# Editing a nanobody against glyoxalase domain-containing protein 5

An arginine sits on a loop of glyoxalase domain-containing protein 5, offering a positive charge to an approaching nanobody. The rest of the site is largely strands, bearing threonines, lysines, a glutamate and a phenylalanine.

Target sequence: MLPLCRLLSRRAQVPSHLSRCLSDSRPPFRIQRLDHLVLTVRNLDKTIKFYTKVLGMEATTFKGGRKALSFGIQKINLHETGKEFEPKASLPTPGSADLCLITETPLTTVVQHLKVCGVPIEEGPVSRTGAVGEITSVYLRDPDHNLIEVSNYESNDKKN

Starting nanobody: EVQLVESGGGLVQAGGSLRLSCAASGSISSALKMGWYRQAPGKQRVVVASIDSRGDISYSNSVKGRFTISRDNAKNTVYLQMNSLKPEDTAVYYCWLLRRNDKIYWGQGTQVTVSS

Here is the predicted structure of the unmutated complex.
């Protein structure tokens, strides 16, 4: 079969507004922040217990019974596998996430809390590159084996 | 700039009720979201309830069915009705507001103490 480009060409000539949409020009809008993610999980109760007891997130309920995990001004919405709400990911897959969570809490305190909770540290503390600079990270797994990185930024002002 | 002033905290016996109020110095109709956080002794500040500009409400599972958030845009005020209070609800309660410029405003907090 012909390449995808030929399928678009067969649809007649691209209108001028669509041609500008496909150009190098910037879109007429700006993304501010990540508001939330959705995780599909095998067991809602196990996930909620983990994220509340281990990571200190707050479990919330919205829209007549939907569950989320709140932290800061963001949330993680939860779908139970096989009972997902529409619209959803095309392949909602438990254990497919790799998340980095930032804390201002010293990582020594985080590590001690993980030990108290009986949660294995898979790696760290180690140095990594975050979105805006160097971070120190520890890695752990949630109940569906999602990779969870808990990280702290260094501040040059604090070194003085 | 927006200033938030909480009132209505105090000492109450378990099973009792309190109503918290948060008066804003400016219109709350332009806020993206507003609500209440609480901080128990030795704990981090966590969400209690929120309401967005469309009136969509979220509750912490620890308070759902006992607490009710509401707002009065004409009075620029957000309320938290707290019923069936438990000692575990003892905390400093903070009003907060998120505006379109991603700026968050916090009140000074009001103490709620629930005795058993």
């Amino acid at each position: 079969m012909l390449p995808l480009c030929r399928l678009l060409s067969r649809r007649a000539q691209v209108p001028s507004h669509l041609s500008r949409c496909l150009s190098d020009s910037r879109p007429p809008f700006r993304i501010q922040r990540l508001d939330h993610l959705v995780l599909t999980v095998r067991n809602l109760d196990k996930t909620i217990k983990f994220y509340t007891k281990v990571l200190g997130m707050e479990a919330t309920t919205f829209k007549g019974g939907r569950k989320a995990l709140s932290f800061g001004i963001q949330k993680i919405n939860l779908h139970e596998t096989g009972k997902e709400f529409e619209p959803k990911a095309s392949l909602p897959t438990p254990g497919s996430a790799d998340l980095c969570l930032i804390t201002e809490t010293p990582l020594t305190t985080v590590v001690q809390h993980l030990k108290v909770c009986g949660v294995p540290i898979e790696e760290g503390p180690v140095s990594r590159t975050g979105a805006v600079g160097e971070i120190t990270s520890v890695y752990l797994r949630d109940p569906d084996h999602n990779l969870i990185e808990v990280s702290n930024y260094e501040s040059n002002d604090k070194k003085n | 700039e927006v200033q938030l002033v909480e009132s209505g905290g105090g000492l109450v016996q378990a099973g009792g009720s309190l109503r918290l109020s948060c008066a804003a110095s400016g219109s709350i109709s332009s806020a993206l979201k507003m609500g209440w956080y609480r901080q128990a002794p030795g704990k981090q500040r966590v969400v209690v309830a929120s309401i967005d500009s469309r009136g969509d409400i979220s509750y912490s599972n620890s308070v759902k069915g006992r607490f009710t958030i509401s707002r009065d845009n004409a009075k620029n005020t957000v309320y938290l009705q707290m019923n069936s209070l438990k000692p575990e609800d003892t905390a400093v309660y903070y009003c907060w507001l998120l505006r379109r410029n991603d700026k968050i405003y916090w009140g000074q907090g009001t103490q709620v103490t629930v005795s058993s």

Every structure and every shift in binding described here comes from computation, with no measurement to confirm it. Residues are numbered sequentially along each chain, without an antibody numbering scheme.

At the start, the nanobody's Y59 and N61 make backbone hydrogen bonds with target T61 and A59, while its V46, V47 and S60 gather around target E58. In CDR3, D102 forms a salt bridge with that arginine, target R33, and I104 rests against target I73.

A script chooses the edits, which always refer to nanobody residues. Each variant is built on and compared with the template, the best design so far.

## 1. S58T and D102Y

S58T with D102Y gives a poorer predicted binder. In the template, S58 only grazes target T60, T61 and F62, while D102 pairs with target R33. Tyrosine cannot supply that negative charge, but the variant has no reliable modelled pose, so the cause is uncertain.

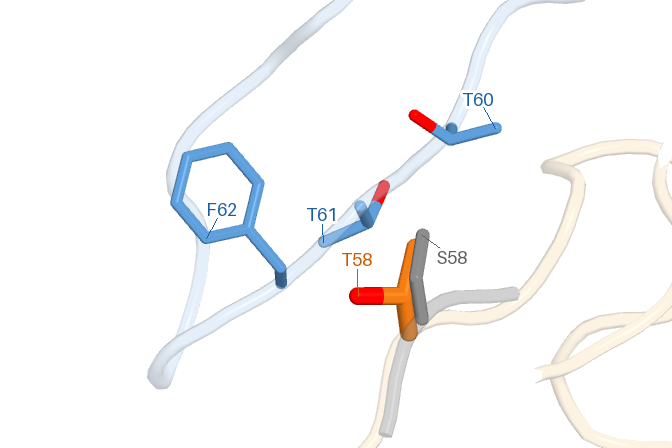
S58T beside target T60, T61 and F62, with the old side chain gray, the new one orange and target residues blue. These views use one predicted model apiece and draw its polar contacts as dashes; a bond that most other predictions lack is treated as absent in the text.

## 2. I57E and D102Y

Combining I57E with D102Y is predicted to be very harmful. I57 lies at the fringe of target T61, F62 and K63. A glutamate there evidently does not make up for removing D102's charge, though without a dependable pose neither edit can be singled out.

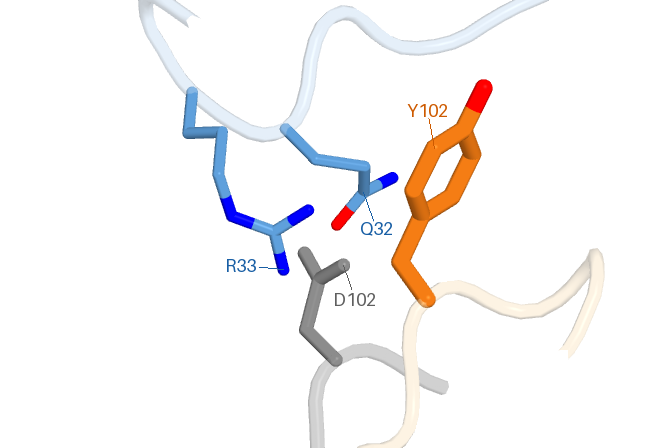
D102Y with target Q32 and R33.

## 3. S58E

S58E makes a better predicted binder. Where serine hardly reached the target, this CDR2 glutamate hydrogen-bonds to T60, lies against T60 and F62, and forms a salt bridge with K75. Its length and negative charge both appear to suit the spot. The variant becomes the template.

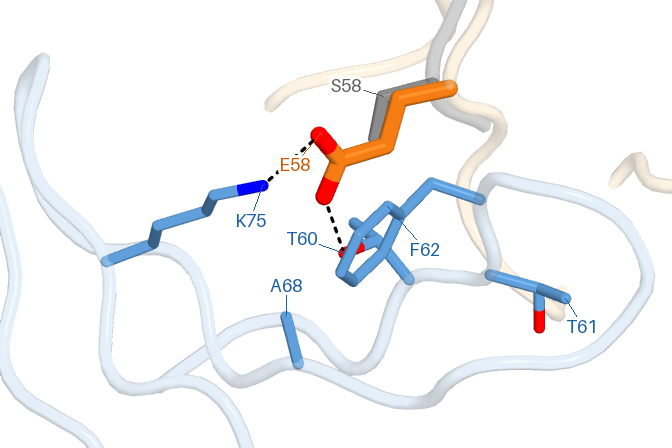
S58E among target T60, T61, F62, A68 and K75.

## 4. Y59L

Y59L is predicted to be harmless, with no real gain. Position 59 holds target T61 through a backbone-to-backbone hydrogen bond, which leucine makes just as tyrosine does. The template keeps Y59.

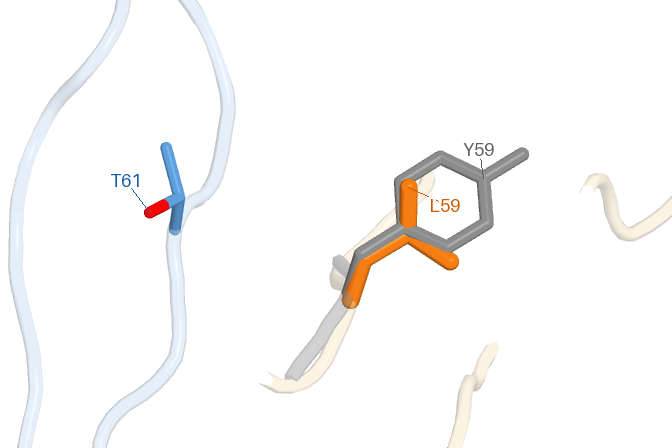
Y59L next to target T61.

## 5. I57W and Y59L

Together, I57W and Y59L leave predicted binding about the same. Despite its bulk, tryptophan only brushes target T61, F62 and K63, as isoleucine did, and L59 preserves the backbone bond. Neither edit is kept.

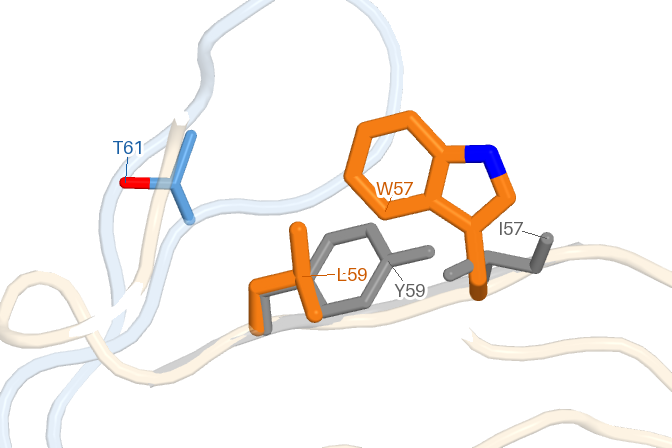
Y59L and I57W, shown with target T61.

## 6. D102L

On its own, D102L is predicted to be harmful. Aspartate both lies against target R33 and pairs with its charge. Leucine, similar in shape, keeps the contact but loses the salt bridge, which suggests that touching the arginine is not enough.

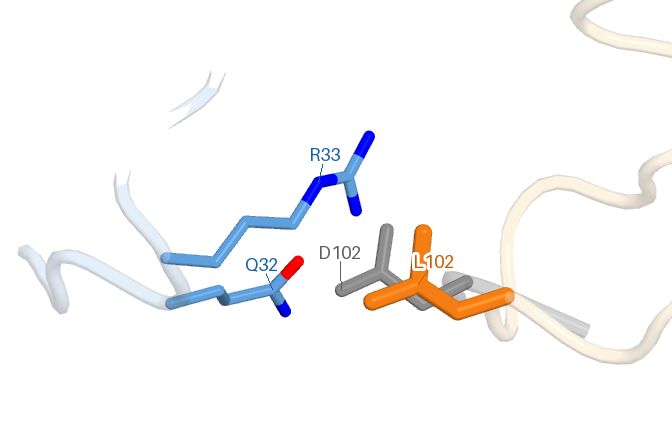
D102L with target Q32 and R33.

## 7. D56Y and Y59F

The variant carrying D56Y and Y59F is a much poorer predicted binder, and its placement on the target is unclear. In the template, D56 sits just within reach of target K63 and Y59 bonds through its backbone. Since position 59 tolerates leucine, losing the acid near the lysine is the likelier cause.

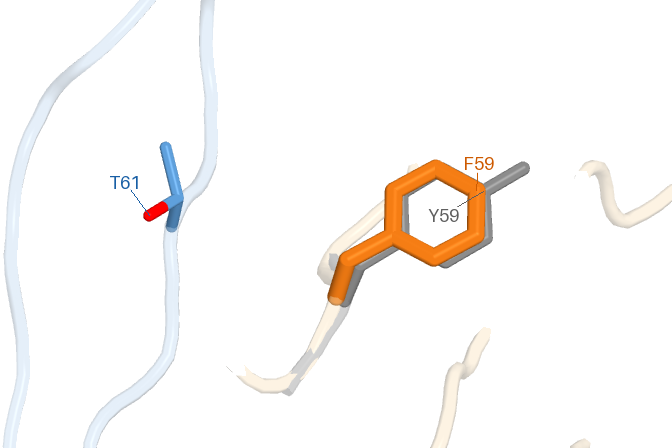
Y59F next to target T61.

## 8. D102K

D102K yields a poorer predicted binder. It replaces target R33's salt-bridge partner with a positive side chain. Repulsion is a reasonable guess, although no trustworthy pose emerges to show it.

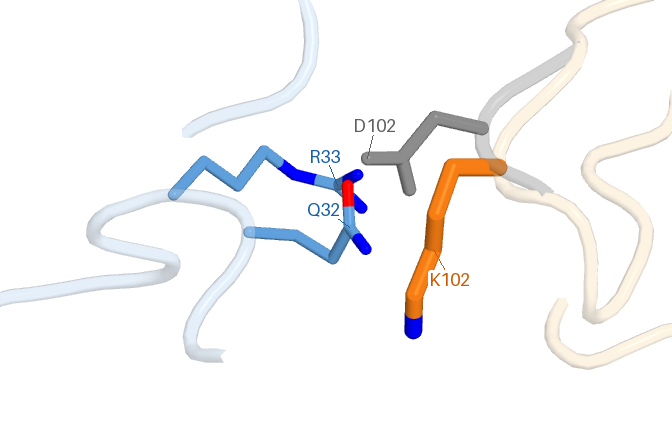
D102K with target Q32 and R33.

## 9. E58L and D102M

E58L plus D102M is predicted to be harmful. Two acids become hydrophobic residues, unable to form the template's salt bridges with target K75 and R33. The pose is uncertain, and the two effects cannot be separated.

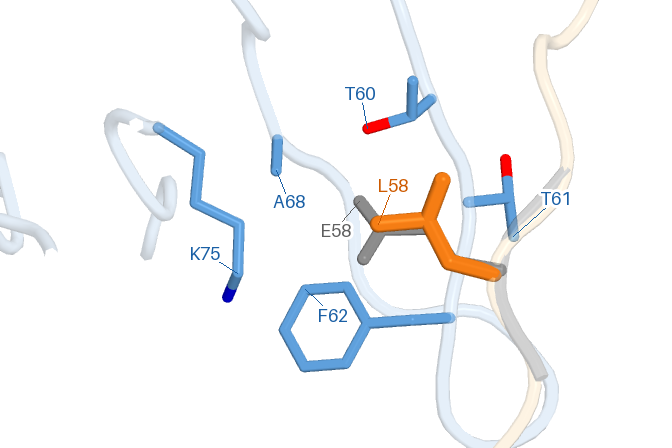
E58L among target T60, T61, F62, A68 and K75.

## 10. I57N and D102E

With I57N and D102E, the nanobody is a poorer predicted binder. Yet E102 retains both the packing and the salt bridge with target R33, and N57 skims the same residues as I57. The contacts do not explain the decline, which could come from either edit.

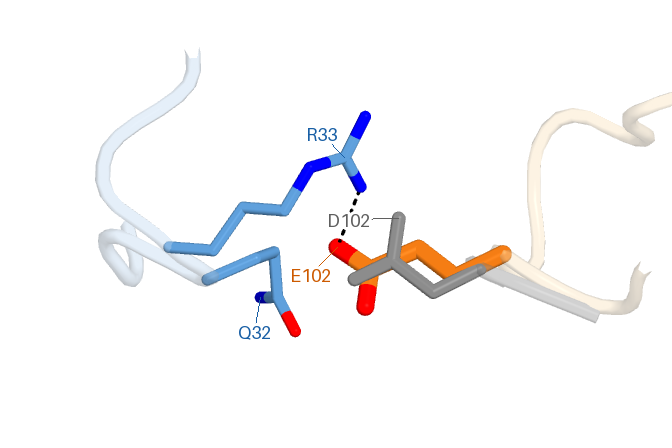
D102E with target Q32 and R33.

## 11. R100K

The prediction for R100K is essentially neutral. This CDR3 arginine makes only glancing contact with target Q32, and lysine makes no lasting contact, so little seems to be at stake. The template keeps R100.

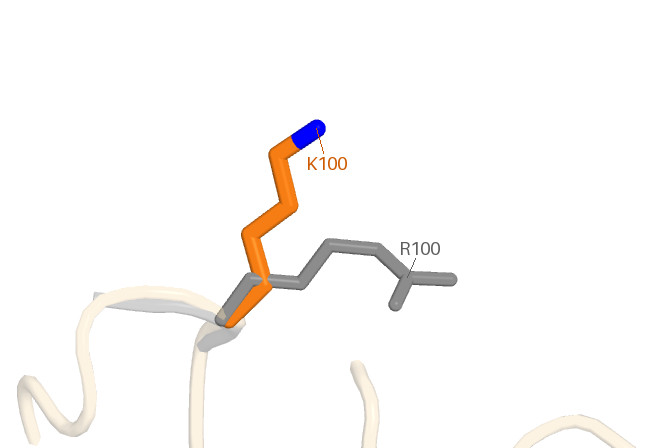
R100K, with no target residue near enough to draw.

## 12. I57L and E58S

Pairing I57L with E58S is predicted to be harmful. L57 stays as peripheral as I57, while serine at 58 gives up the hydrogen bond to target T60, the packing against T60 and F62, and the salt bridge with K75. This mirrors variant 3 and points to the missing glutamate.

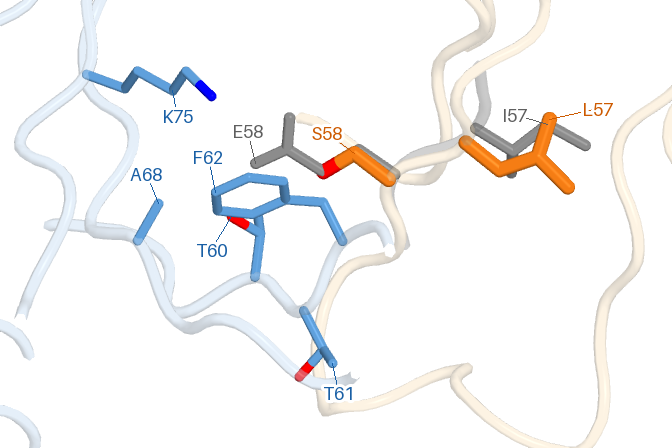
E58S and I57L, shown with target T60, T61, F62, A68 and K75.

## 13. Y59T and D102Y

Y59T and D102Y produce a poorer predicted binder. T59 maintains the backbone bond to target T61. Y102 leans on target R33 without a salt bridge, as leucine did, making the lost charge the more plausible explanation.

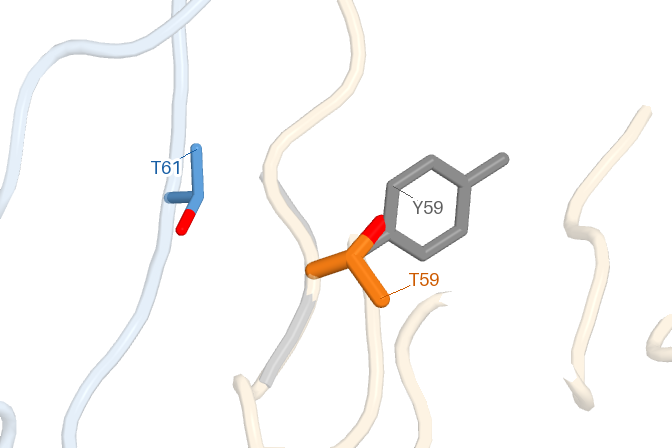
Y59T next to target T61.

## 14. I57Y and L98Y

I57Y together with L98Y is predicted to be helpful. Y57 remains at the margin of the interface. In CDR3, where L98 scarcely met target R33, Y98 hydrogen-bonds to it, something leucine's side chain cannot do. That bond may contribute, but neither edit is tested alone. Both enter the template.

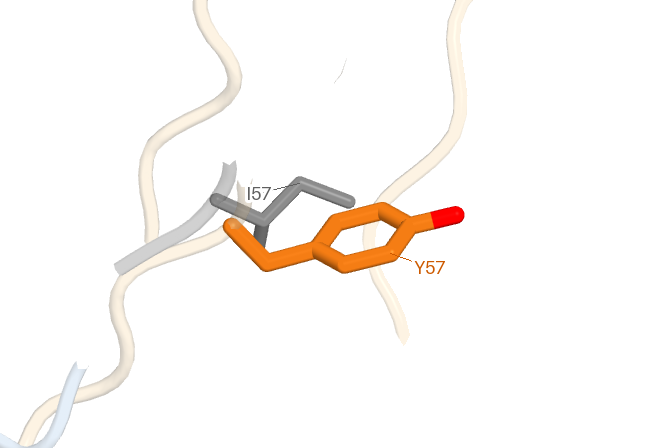
I57Y, with no target residue near enough to draw.

## 15. Y59L and W96M

Adding Y59L and W96M gives a better predicted binder. L59 keeps the usual backbone bond to target T61, and neither residue at 96 has a persistent target contact. Y59L was neutral on an earlier template, hinting at an indirect effect of W96M or of the combination. Both are carried forward.

In this new template's model, Y98 rests against target I73 instead of bonding to R33, and D56 forms a salt bridge with target K63.

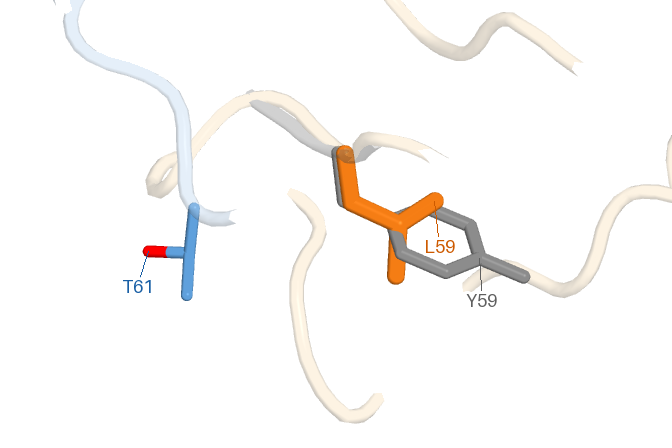
Y59L next to target T61.

## 16. D56S and Y98G

D56S with Y98G is predicted to be severely harmful. Serine loses the salt bridge to target K63, and glycine has no side chain to replace the ring against target I73. Either loss could matter, and glycine may also loosen CDR3.

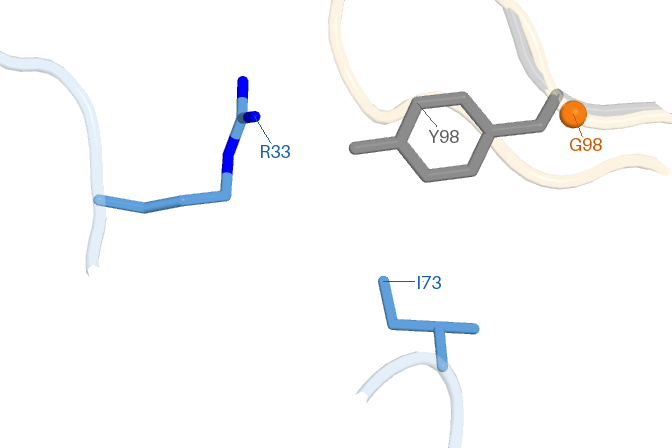
Y98G with target R33 and I73.

## 17. Y57R

Y57R alone makes a poorer predicted binder. Both residues only skirt target F62 and K63, with arginine also grazing T61. Elsewhere, the nanobody's Y37 loses its hydrogen bond to the backbone of target G72, and Y98 trades packing on target I73 for a bond to R33. A positive charge near K63 may be nudging the whole nanobody.

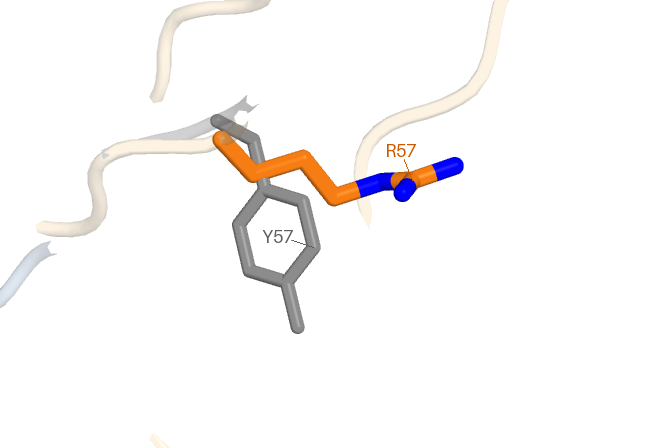
Y57R, with no target residue near enough to draw.

## 18. D56R and L59W

The combination of D56R and L59W is a far poorer predicted binder. W59 keeps the backbone bond and adds packing on target T61, but R56 loses the salt bridge with target K63. The nanobody's Y37 and K64 also lose their contacts with target G72 and T61, while Y98 regains its bond to R33. The charge reversal is a plausible cause, though tryptophan's bulk may share the blame.

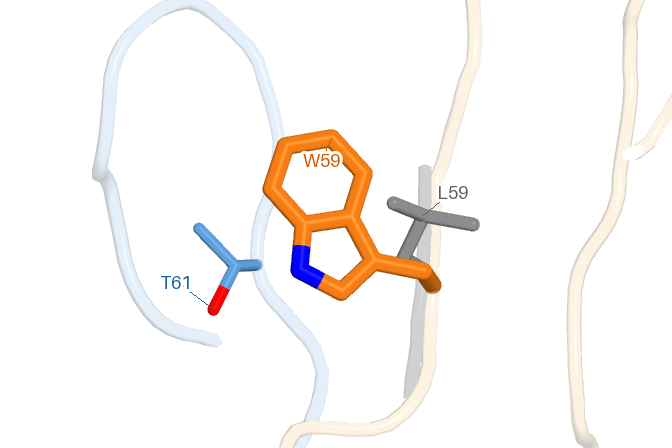
L59W next to target T61.

## The final design

The best design is variant 15, carrying I57Y, S58E, Y59L, W96M and L98Y. It is a far better predicted binder than the starting nanobody, with an interface modelled at moderate confidence.

Final sequence: EVQLVESGGGLVQAGGSLRLSCAASGSISSALKMGWYRQAPGKQRVVVASIDSRGDYELSNSVKGRFTISRDNAKNTVYLQMNSLKPEDTAVYYCMLYRRNDKIYWGQGTQVTVSS

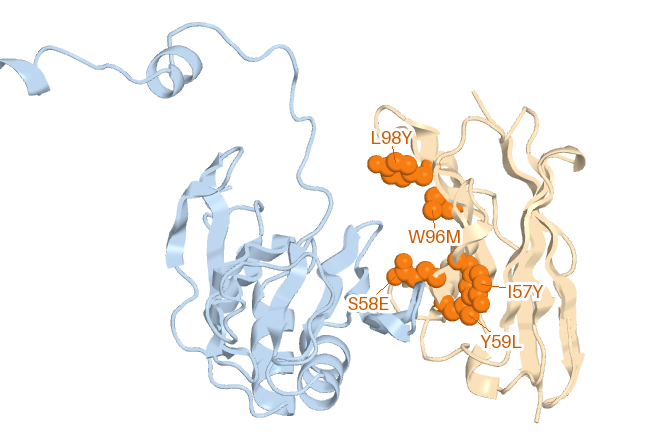
The final complex, with the target pale blue, the nanobody pale orange and the changed side chains as orange spheres.

## What this target wants

The predictions favor acidic side chains facing the target's positive charges. The clearest cases are glutamate at nanobody position 58, reaching target K75, T60 and F62, and aspartate at 102, paired with target R33. Aspartate at 56, opposite target K63, also looks valuable, though it was only replaced alongside other edits.

Tyrosine is favored at 57 and 98, and methionine at 96, with their individual contributions unresolved. Position 59 works through its backbone and accepts tyrosine or leucine. The framework supplies further contacts, untested by these edits: V46, V47, S60 and S62 around target E58, N61 along target A59 to T61, and Y37 at target G72.

The predictions argue against removing the acids at 56, 58 and 102, or putting positive charges at 56, 57 or 102. Keeping the charge is no guarantee either, since the variant with glutamate at 102 also fell short.